A tyrosine on a helix near the target's N terminus presents its ring to the binder, at one end of a site rich in methionines and edged with charged residues. The target is an LprI-like (lysozyme inhibitor) N-terminal domain-containing protein from Methylotuvimicrobium, possibly shown only in part. The 63-residue minibinder meets it with two helices. All structures and binding effects here are model predictions, and experiments might show otherwise.

Target sequence: MRTRMKIYKSIFSLMAFGLTGPVMANIETEPHPTDIKYEACMEKTNGYPAMMNCIEIANSEWQKEMSVIYGKLQSRLKPEDSPALESAQKAWQAYHDAEFALYNAMQDGEEVDAFMFAEKKMRVIGDRTKELQNFSDYVFLAEPEQ

Starting binder: VLTEEEKEEEREELEFKLQYLQYRYREVMSSPFPGSAEGIKEARRLIKQMEEVIKALEELEKQ

This is the structural model for those sequences.
């Protein structure tokens, strides 16, 4: 016999905290379209398989977007600067691959923890993609439009 | 009208969604800046979604 009915009622006892008024009010950036699509997918889906599909779609989009922005940076950088981009990207990939292997080795097999790990991996790819997009914007702000 | 098997499947799906939302809420509230504008906005969004899932579970139990 499972006693699941009591669990979600206790959630509301935790919601009363964290309502202070901080001074960090203007740090917002525009939501990324891929994040909007991911959150919309997650809002309308329930259950592990359907929610995992939301992650897989977002992963595919982030990897495609990363490939696009990486190629754009390569084409706009001076040839003498391209090795630094390649080296940075390889180091980023190697670090995160090692961290994911470590985390995976420590997994308990709990379904929600595996889901949260998959979401974290997707967000790491998305965060890197945004970093490269932001770097591109900074570099190209110093150049005339063509 | 759902069968008993369909009700159990829907209950399991909603319960997993609630687990996910609870996990996200704990992450937001454990961050260094839970009172930031971004943190407050995310916390409110998660609370709304948890309330919707709880209502769906309650409605399912009435069938």
């Amino acid at each position: 016999m499972r006693t699941r009915m009591k669990i979600y009622k206790s959630i509301f006892s935790l919601m009363a905290f964290g309502l202070t008024g901080p001074v960090m009010a203007n740090i917002e950036t525009e939501p990324h379209p891929t994040d909007i699509k991911y959150e919309a997918c997650m809002e309308k889906t329930n259950g592990y398989p359907a929610m995992m599909n939301c992650i897989e779609i977002a992963n595919s989009e982030w990897q495609k977007e990363m490939s696009v922005i990486y190629g754009k940076l390569q084409s706009r950088l001076k040839p003498e600067d391209s090795p630094a981009l390649e080296s940075a990207q390889k180091a980023w990939q190697a670090y995160h691959d090692a961290e994911f292997a470590l985390y995976n080795a420590m997994q308990d097999g709990e379904e929600v923890d595996a889901f949260m790990f998959a979401e974290k991996k997707m967000r790491v790819i998305g965060d890197r993609t945004k970093e490269l997009q932001n770097f591109s914007d900074y570099v190209f702000l110093a150049e005339p439009e063509q | 009208v759902l069968t008993e098997e369909e009700k159990e499947e829907e209950r399991e799906e909603l319960e997993f969604k609630l687990q996910y939302l609870q996990y996200r809420y704990r992450e937001v509230m454990s961050s260094p800046f839970p009172g930031s504008a971004e943190g407050i906005k995310e916390a409110r969004r998660l609370i709304k979604q948890m309330e919707e899932v709880i209502k769906a579970l309650e409605e399912l139990e009435k069938q």

Each design is made from, and compared with, the best binder so far, called the template. Edits always refer to binder residues.

The first design carries A37->I in helix 2, where the alanine has no lasting contact with the target. The variant is likely to bind about as well as the template. The binder shifts in position, but the isoleucine also finds no steady partner, which probably explains the indifference.

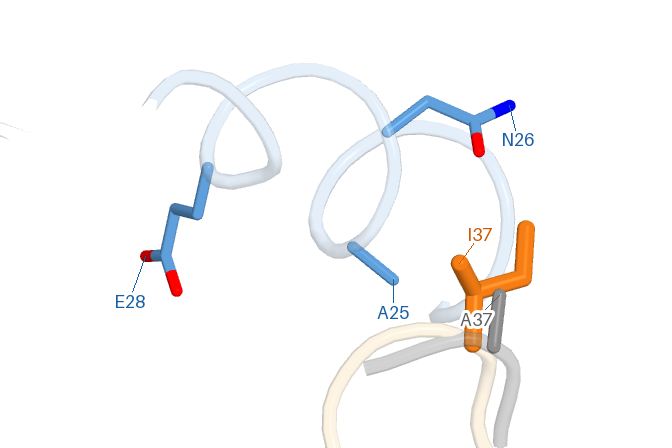
A37->I near target A25, N26 and E28, with the old side chain gray, the new one orange and target residues blue. The close-ups each come from a single predicted structure, whose polar contacts are dashed; the discussion ignores those that don't recur across predictions.

R45->Y removes a helix 2 arginine that forms salt bridges with target E39 and E43. Placed in the template, it shifts predicted binding sharply for the worse. The variant cannot be positioned reliably on the target. A neutral ring cannot replace the charge pairing, so this acidic patch appears to need a positive partner.

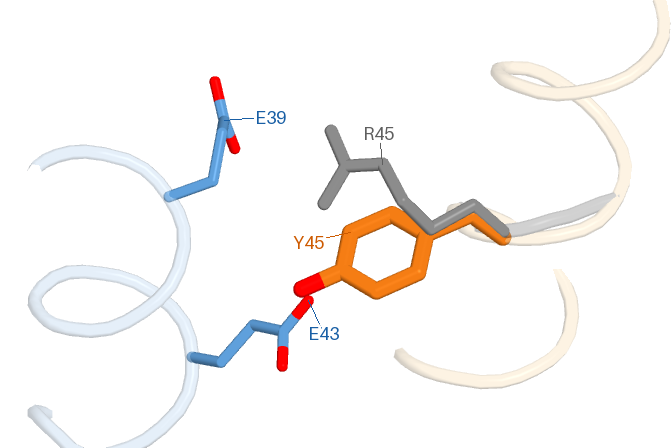
R45->Y overlaid on the earlier pose, beside target E39 and E43.

I54->Y enlarges a helix 2 residue that rests against target Y8. Under this edit, predicted binding is much worse, and no dependable complex emerges. The tyrosine may be too bulky for a space that suits a compact aliphatic side chain.

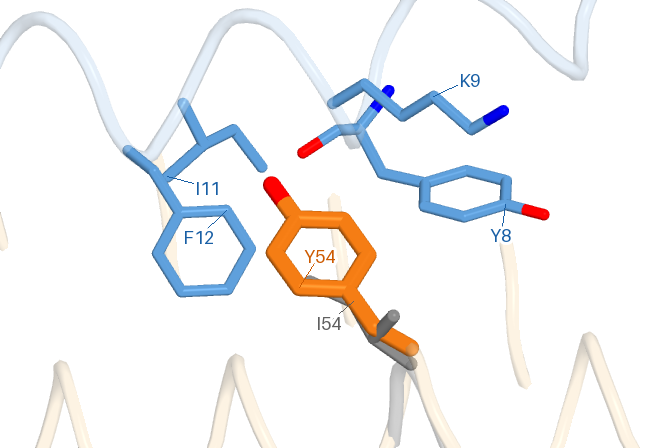
I54->Y overlaid on the earlier pose, among target Y8, K9, I11 and F12.

E51->K reverses the charge of a helix 2 residue lying against target F12. With it, the binder is expected to hold the target far less firmly, and its placement becomes uncertain. The F12 contact does not explain this, although a positive charge might be unwelcome near a target helix bearing R4 and K9.

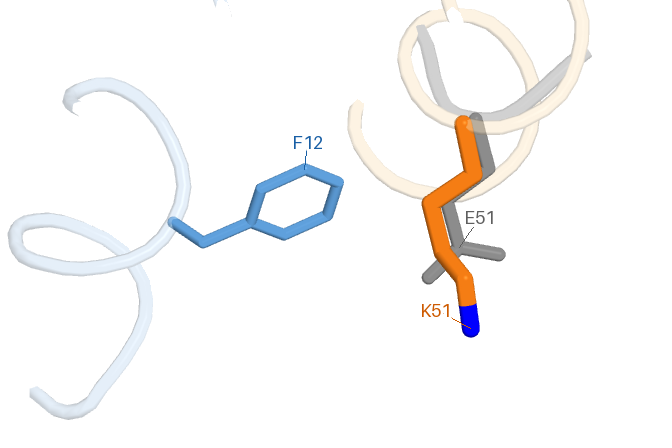
E51->K overlaid on the earlier pose, next to target F12.

L18->M/Y20->R/Y25->Q alters helix 1. Binder L18 touches target Y8, and binder Y25 touches target M15. Binder Y20 sits among target M42, M51, F115, M116 and E119, hydrogen-bonding to the last. The variant is likely to bind far less avidly than the template, and it has no trustworthy binding mode. Losing the Y20 ring from its largely nonpolar surroundings is a plausible cause, but the edits are not separated.

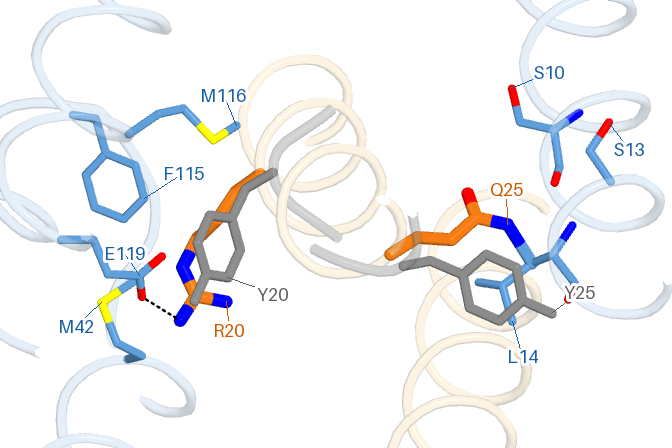
Y20->R and Y25->Q, with target residues including M42, F115, M116 and E119.

M50->A shortens a helix 2 side chain that leans on target M15. This edit shifts predicted binding favorably, and the variant becomes the template. The alanine still touches target M15. Elsewhere, binder E15 now lies against target Y8 and hydrogen-bonds to it, while binder R11 comes near the like-charged target R4. The smaller residue may let the helices settle more closely together.

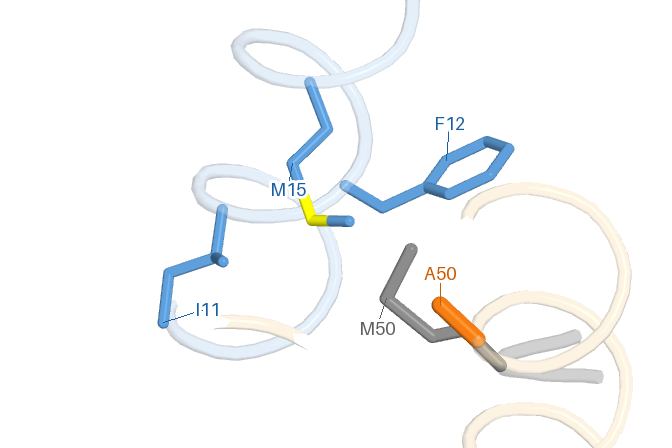
M50->A beside target I11, F12 and M15.

A37->I/Q49->L/E61->A changes helix 2. In the template, binder A37 grazes target M24 and N26, binder Q49 contacts target E43, and binder E61 contacts target M1. Under these edits, predicted binding is worse. Binder L49 stays against target E43, but positions 37 and 61 lose their contacts, and binder I47 leaves target A16. Setting a leucine against a carboxylate may contribute, though no edit can be singled out.

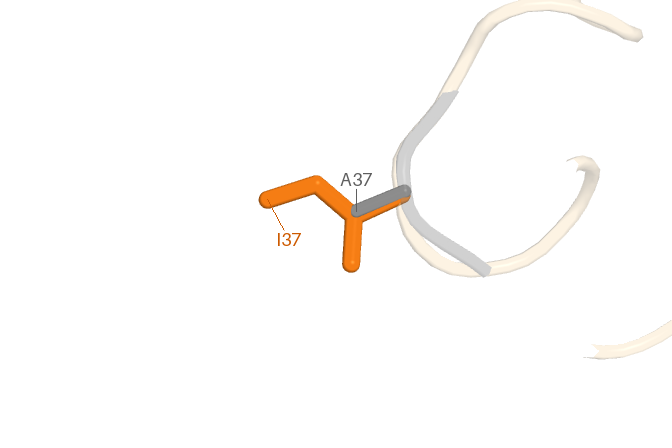
A37->I with the old binder overlaid on the new pose, and no target residue close enough to draw.

F16->Y adds a hydroxyl to a helix 1 ring enclosed by target G47, Y48, M51, E111, V112 and F115. The binder is then expected to hold the target much less firmly, with no well-defined pose. The pocket probably lacks either room or a hydrogen-bond partner for the hydroxyl.

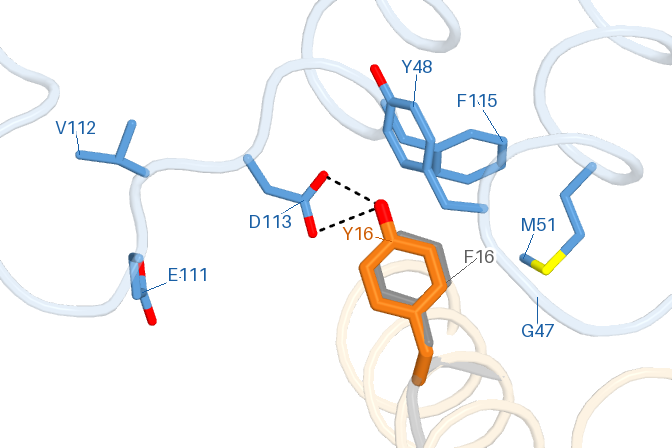
F16->Y amid target G47, Y48, M51, E111, V112, D113 and F115.

E13->Q/Q19->L/A37->I combines the peripheral position 37 with two helix 1 edits. Binder E13 lies against target N46 and G47, with a backbone-to-backbone hydrogen bond to G47, and binder Q19 touches target V112. The variant is likely to bind about as avidly as the template. Both helix 1 replacements keep their contacts, and binder I37 only brushes the target loop from M24 to N26, so the interface changes little.

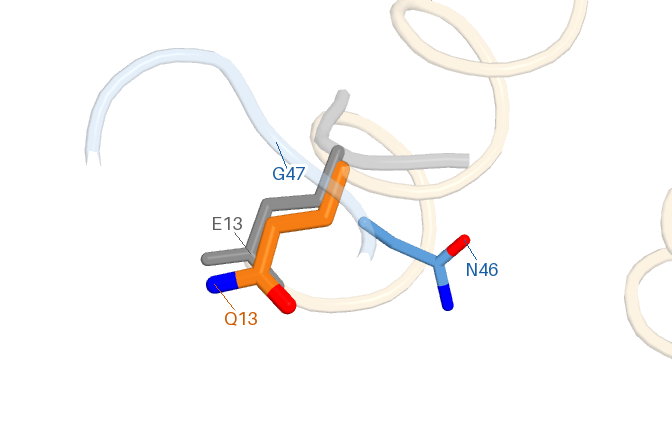
E13->Q beside target N46 and G47.

K48->R replaces a helix 2 lysine that has no consistent target partner. It leaves predicted binding roughly where it was. The arginine does form a salt bridge with target E43, but such pairs often gain little when they must compete with water.

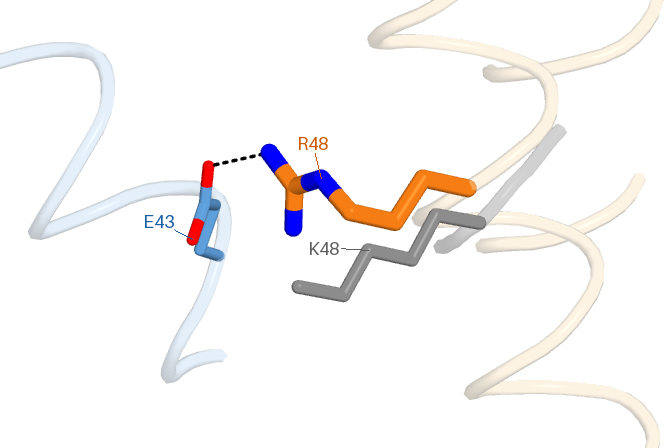
K48->R next to target E43.

E13->Q is next made alone, removing the charge beside target N46 and G47. Predicted binding is essentially unaffected. The glutamine preserves both contacts and the backbone hydrogen bond, suggesting that the charge is dispensable.

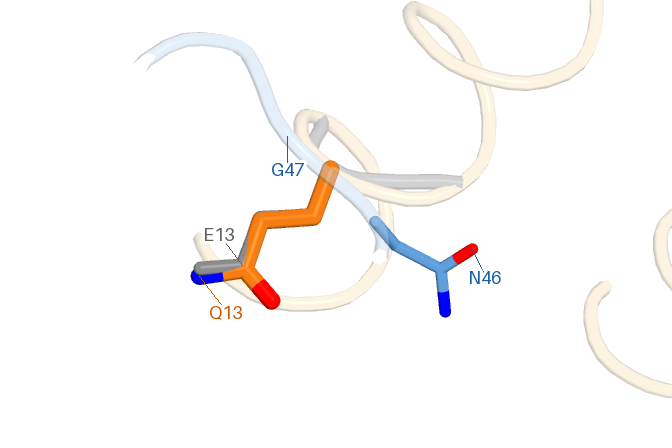
E13->Q as a single edit, with target N46 and G47.

E38->P puts a proline in helix 2, where the glutamate skims target I27 and T29. With this edit, the binder is expected to hold the target about as firmly. The proline meets target N26, while binder I47 loses target A16. Proline usually disrupts helices but can fit near their start, which may account for the tolerance.

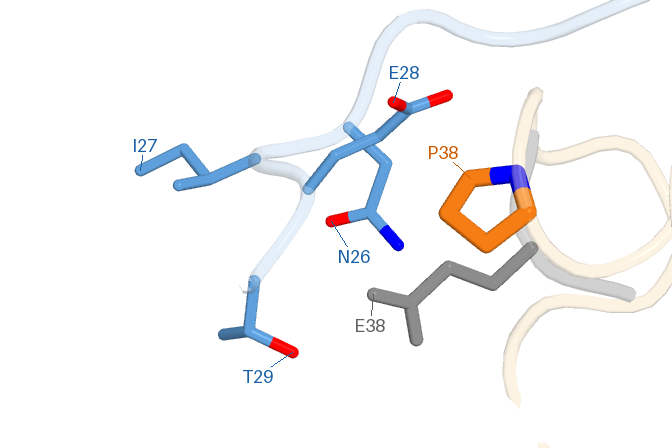
E38->P along target N26, I27, E28 and T29.

E13->Q/A37->I/K55->Q joins the edits beside target G47 and the target's M24–N26 loop to one at a helix 2 lysine without steady contacts. The variant is likely to bind much as the template does. Binder Q13 retains its contacts, I37 reaches target A25, and Q55 remains unengaged. The added loop contact seems too marginal to matter.

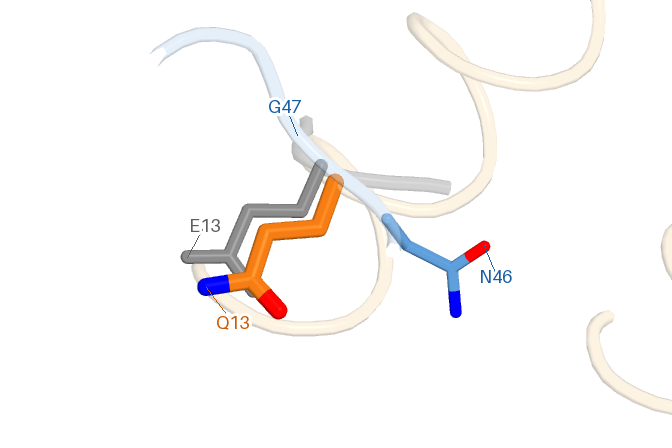
E13->Q from this combination, against target N46 and G47.

F16->R/R24->Y/I47->Y alters both helices. Binder F16 fills the pocket around target Y48, and binder R24 touches target M116 near the like-charged R123. Binder I47 nestles among target F12, M15, A16 and L19. Together the edits shift predicted binding very unfavorably, leaving no credible complex. Burying a charge at position 16 and crowding position 47 are both plausible causes, and any benefit from relieving repulsion at position 24 would be masked.

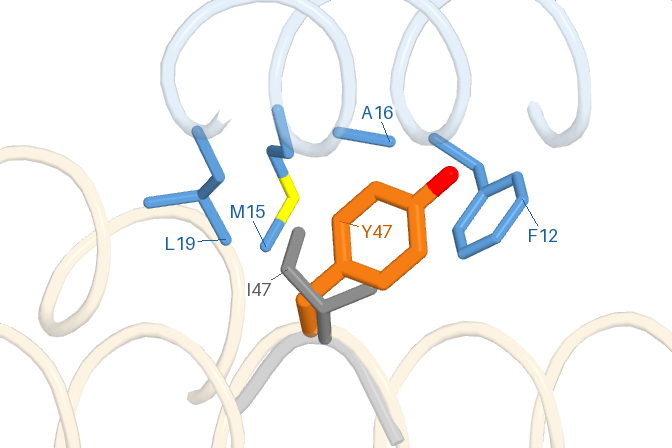
I47->Y overlaid on the earlier pose, among target F12, M15, A16 and L19.

E13->L places a nonpolar side chain against target N46 and G47. Predicted binding is about the same. The local contacts and backbone hydrogen bond persist, although binder Q19 loses target V112 and binder K41 loses a salt bridge with target E28. Since glutamate, glutamine and leucine all serve, position 13 probably contributes mainly through its backbone.

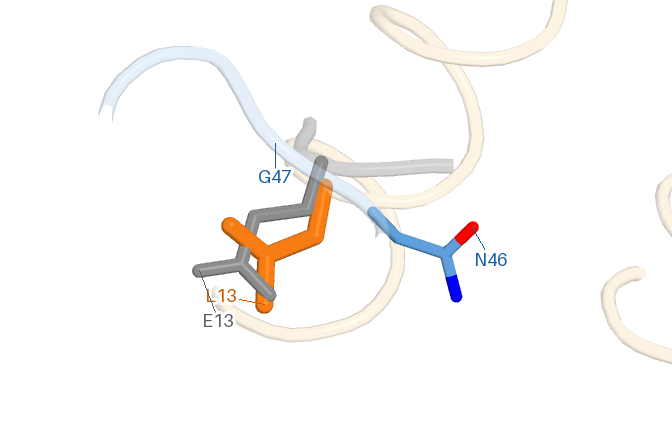
E13->L beside target N46 and G47.

Q19->K introduces a positive charge at the helix 1 contact with target V112. The binder is expected to hold the target about as firmly as before. The lysine still touches target V112, presumably through its aliphatic stem, while binder I47 loses target A16.

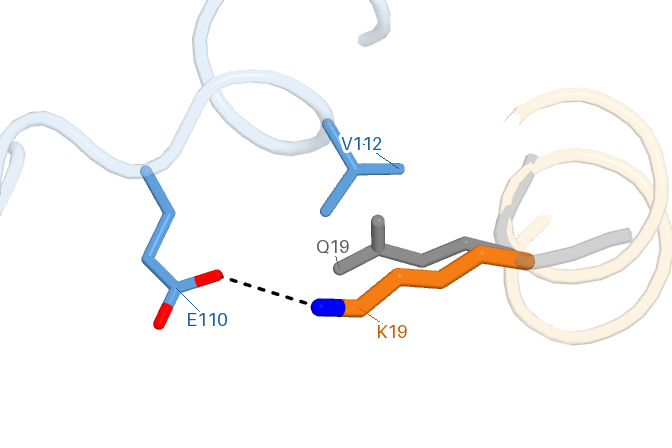
Q19->K near target E110 and V112.

L57->V shortens a helix 2 residue resting on target Y8. The variant is likely to bind about as well as the template. The valine contacts target M5 instead, as does binder L18. Binder A50 gains target F12, and binder R44 hydrogen-bonds to the backbone of target L19. Binder E15 loses its hold on target Y8, and binder R11 moves away from target R4. The gains and losses appear to cancel.

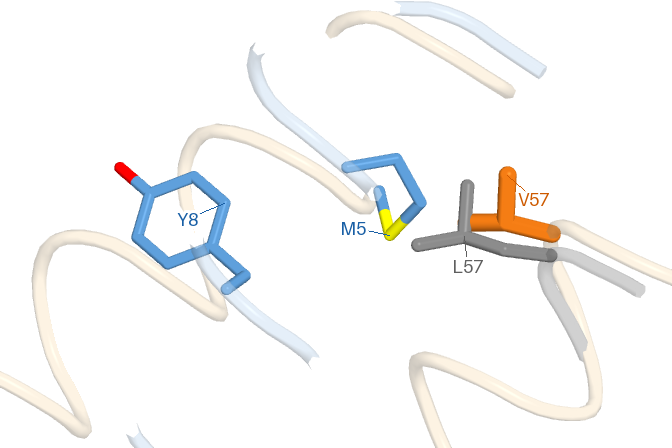
L57->V with target M5 and Y8.

Q19->L/Y23->K/E61->A changes binder Q19, against target V112; its helix 1 neighbor Y23, against target V112 and M116; and binder E61, against target M1. These edits shift predicted binding favorably, and the variant becomes the template. All three positions keep their contacts. Binder K23 adds a salt bridge with target D113, and binder E27 gains one with target K120. Meanwhile binder F16 loses target F115, binder R24 loses target M116, and binder K41 no longer pairs with target E28. The new charge pairs are a plausible source of the gain, but Y23->K is not tested alone.

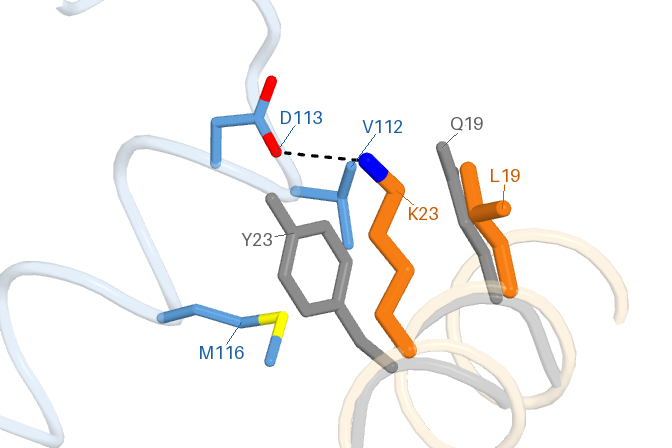
Y23->K and Q19->L beside target V112, D113 and M116.

E13->Q/E38->P/E51->K alters binder E13, against target N46 and G47; binder E38, now without a steady partner; and binder E51, against target F12. Under these edits, predicted binding is worse. Binder Q13 and K51 keep their contacts, and P38 grazes target N26 and E28. Binder E15 trades target Y8 for R4, binder E27 touches target M116, and binder Y25 loses a hydrogen bond to the backbone of target M15. E51->K is the likeliest cause, since on earlier templates it alone is predicted to be damaging while the other two are individually neutral.

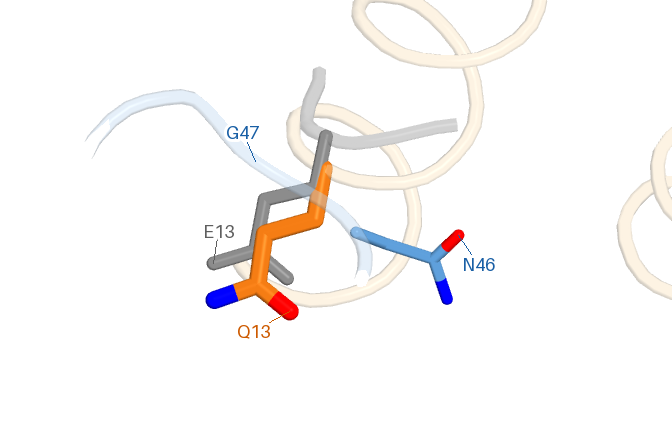
E13->Q on the updated template, with target N46 and G47.

The best design overall carries Q19->L/Y23->K/M50->A/E61->A. It is predicted to bind better than the starting binder, with a confidently modelled interface.

Final binder: VLTEEEKEEEREELEFKLLYLQKRYREVMSSPFPGSAEGIKEARRLIKQAEEVIKALEELAKQ

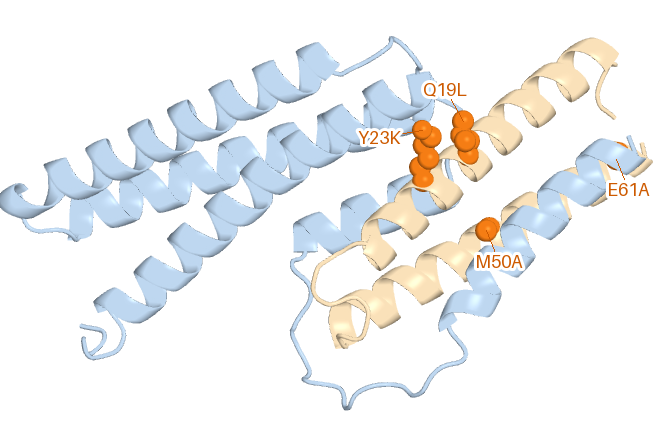
The final complex, with the target pale blue, the binder pale orange and side chains that differ from the start as orange spheres.

The predictions favor a helix 1 anchored by phenylalanine at binder position 16, in the pocket around target Y48, M51 and V112, where even an added hydroxyl is costly. Binder Y20 and K17 also sit centrally, hydrogen-bonding to target E119 and the target's M42–N46 segment respectively, though neither is tested alone. Lysine at position 23 suits target D113, with support only from a combined edit.

On helix 2, they favor a positive residue at position 45 facing target E39 and E43, a small one at 50 against target M15, glutamate at 51, and isoleucines at 47 and 54 along target Y8, F12 and M15. Positions 13, 19, 37, 38, 48 and 57 tolerate the substitutions tried. The changes to avoid are tyrosine at 16, 45 or 54 and lysine at 51. Arginine at 16 or 20 and tyrosine at 47 are also suspect, on evidence from combined edits only.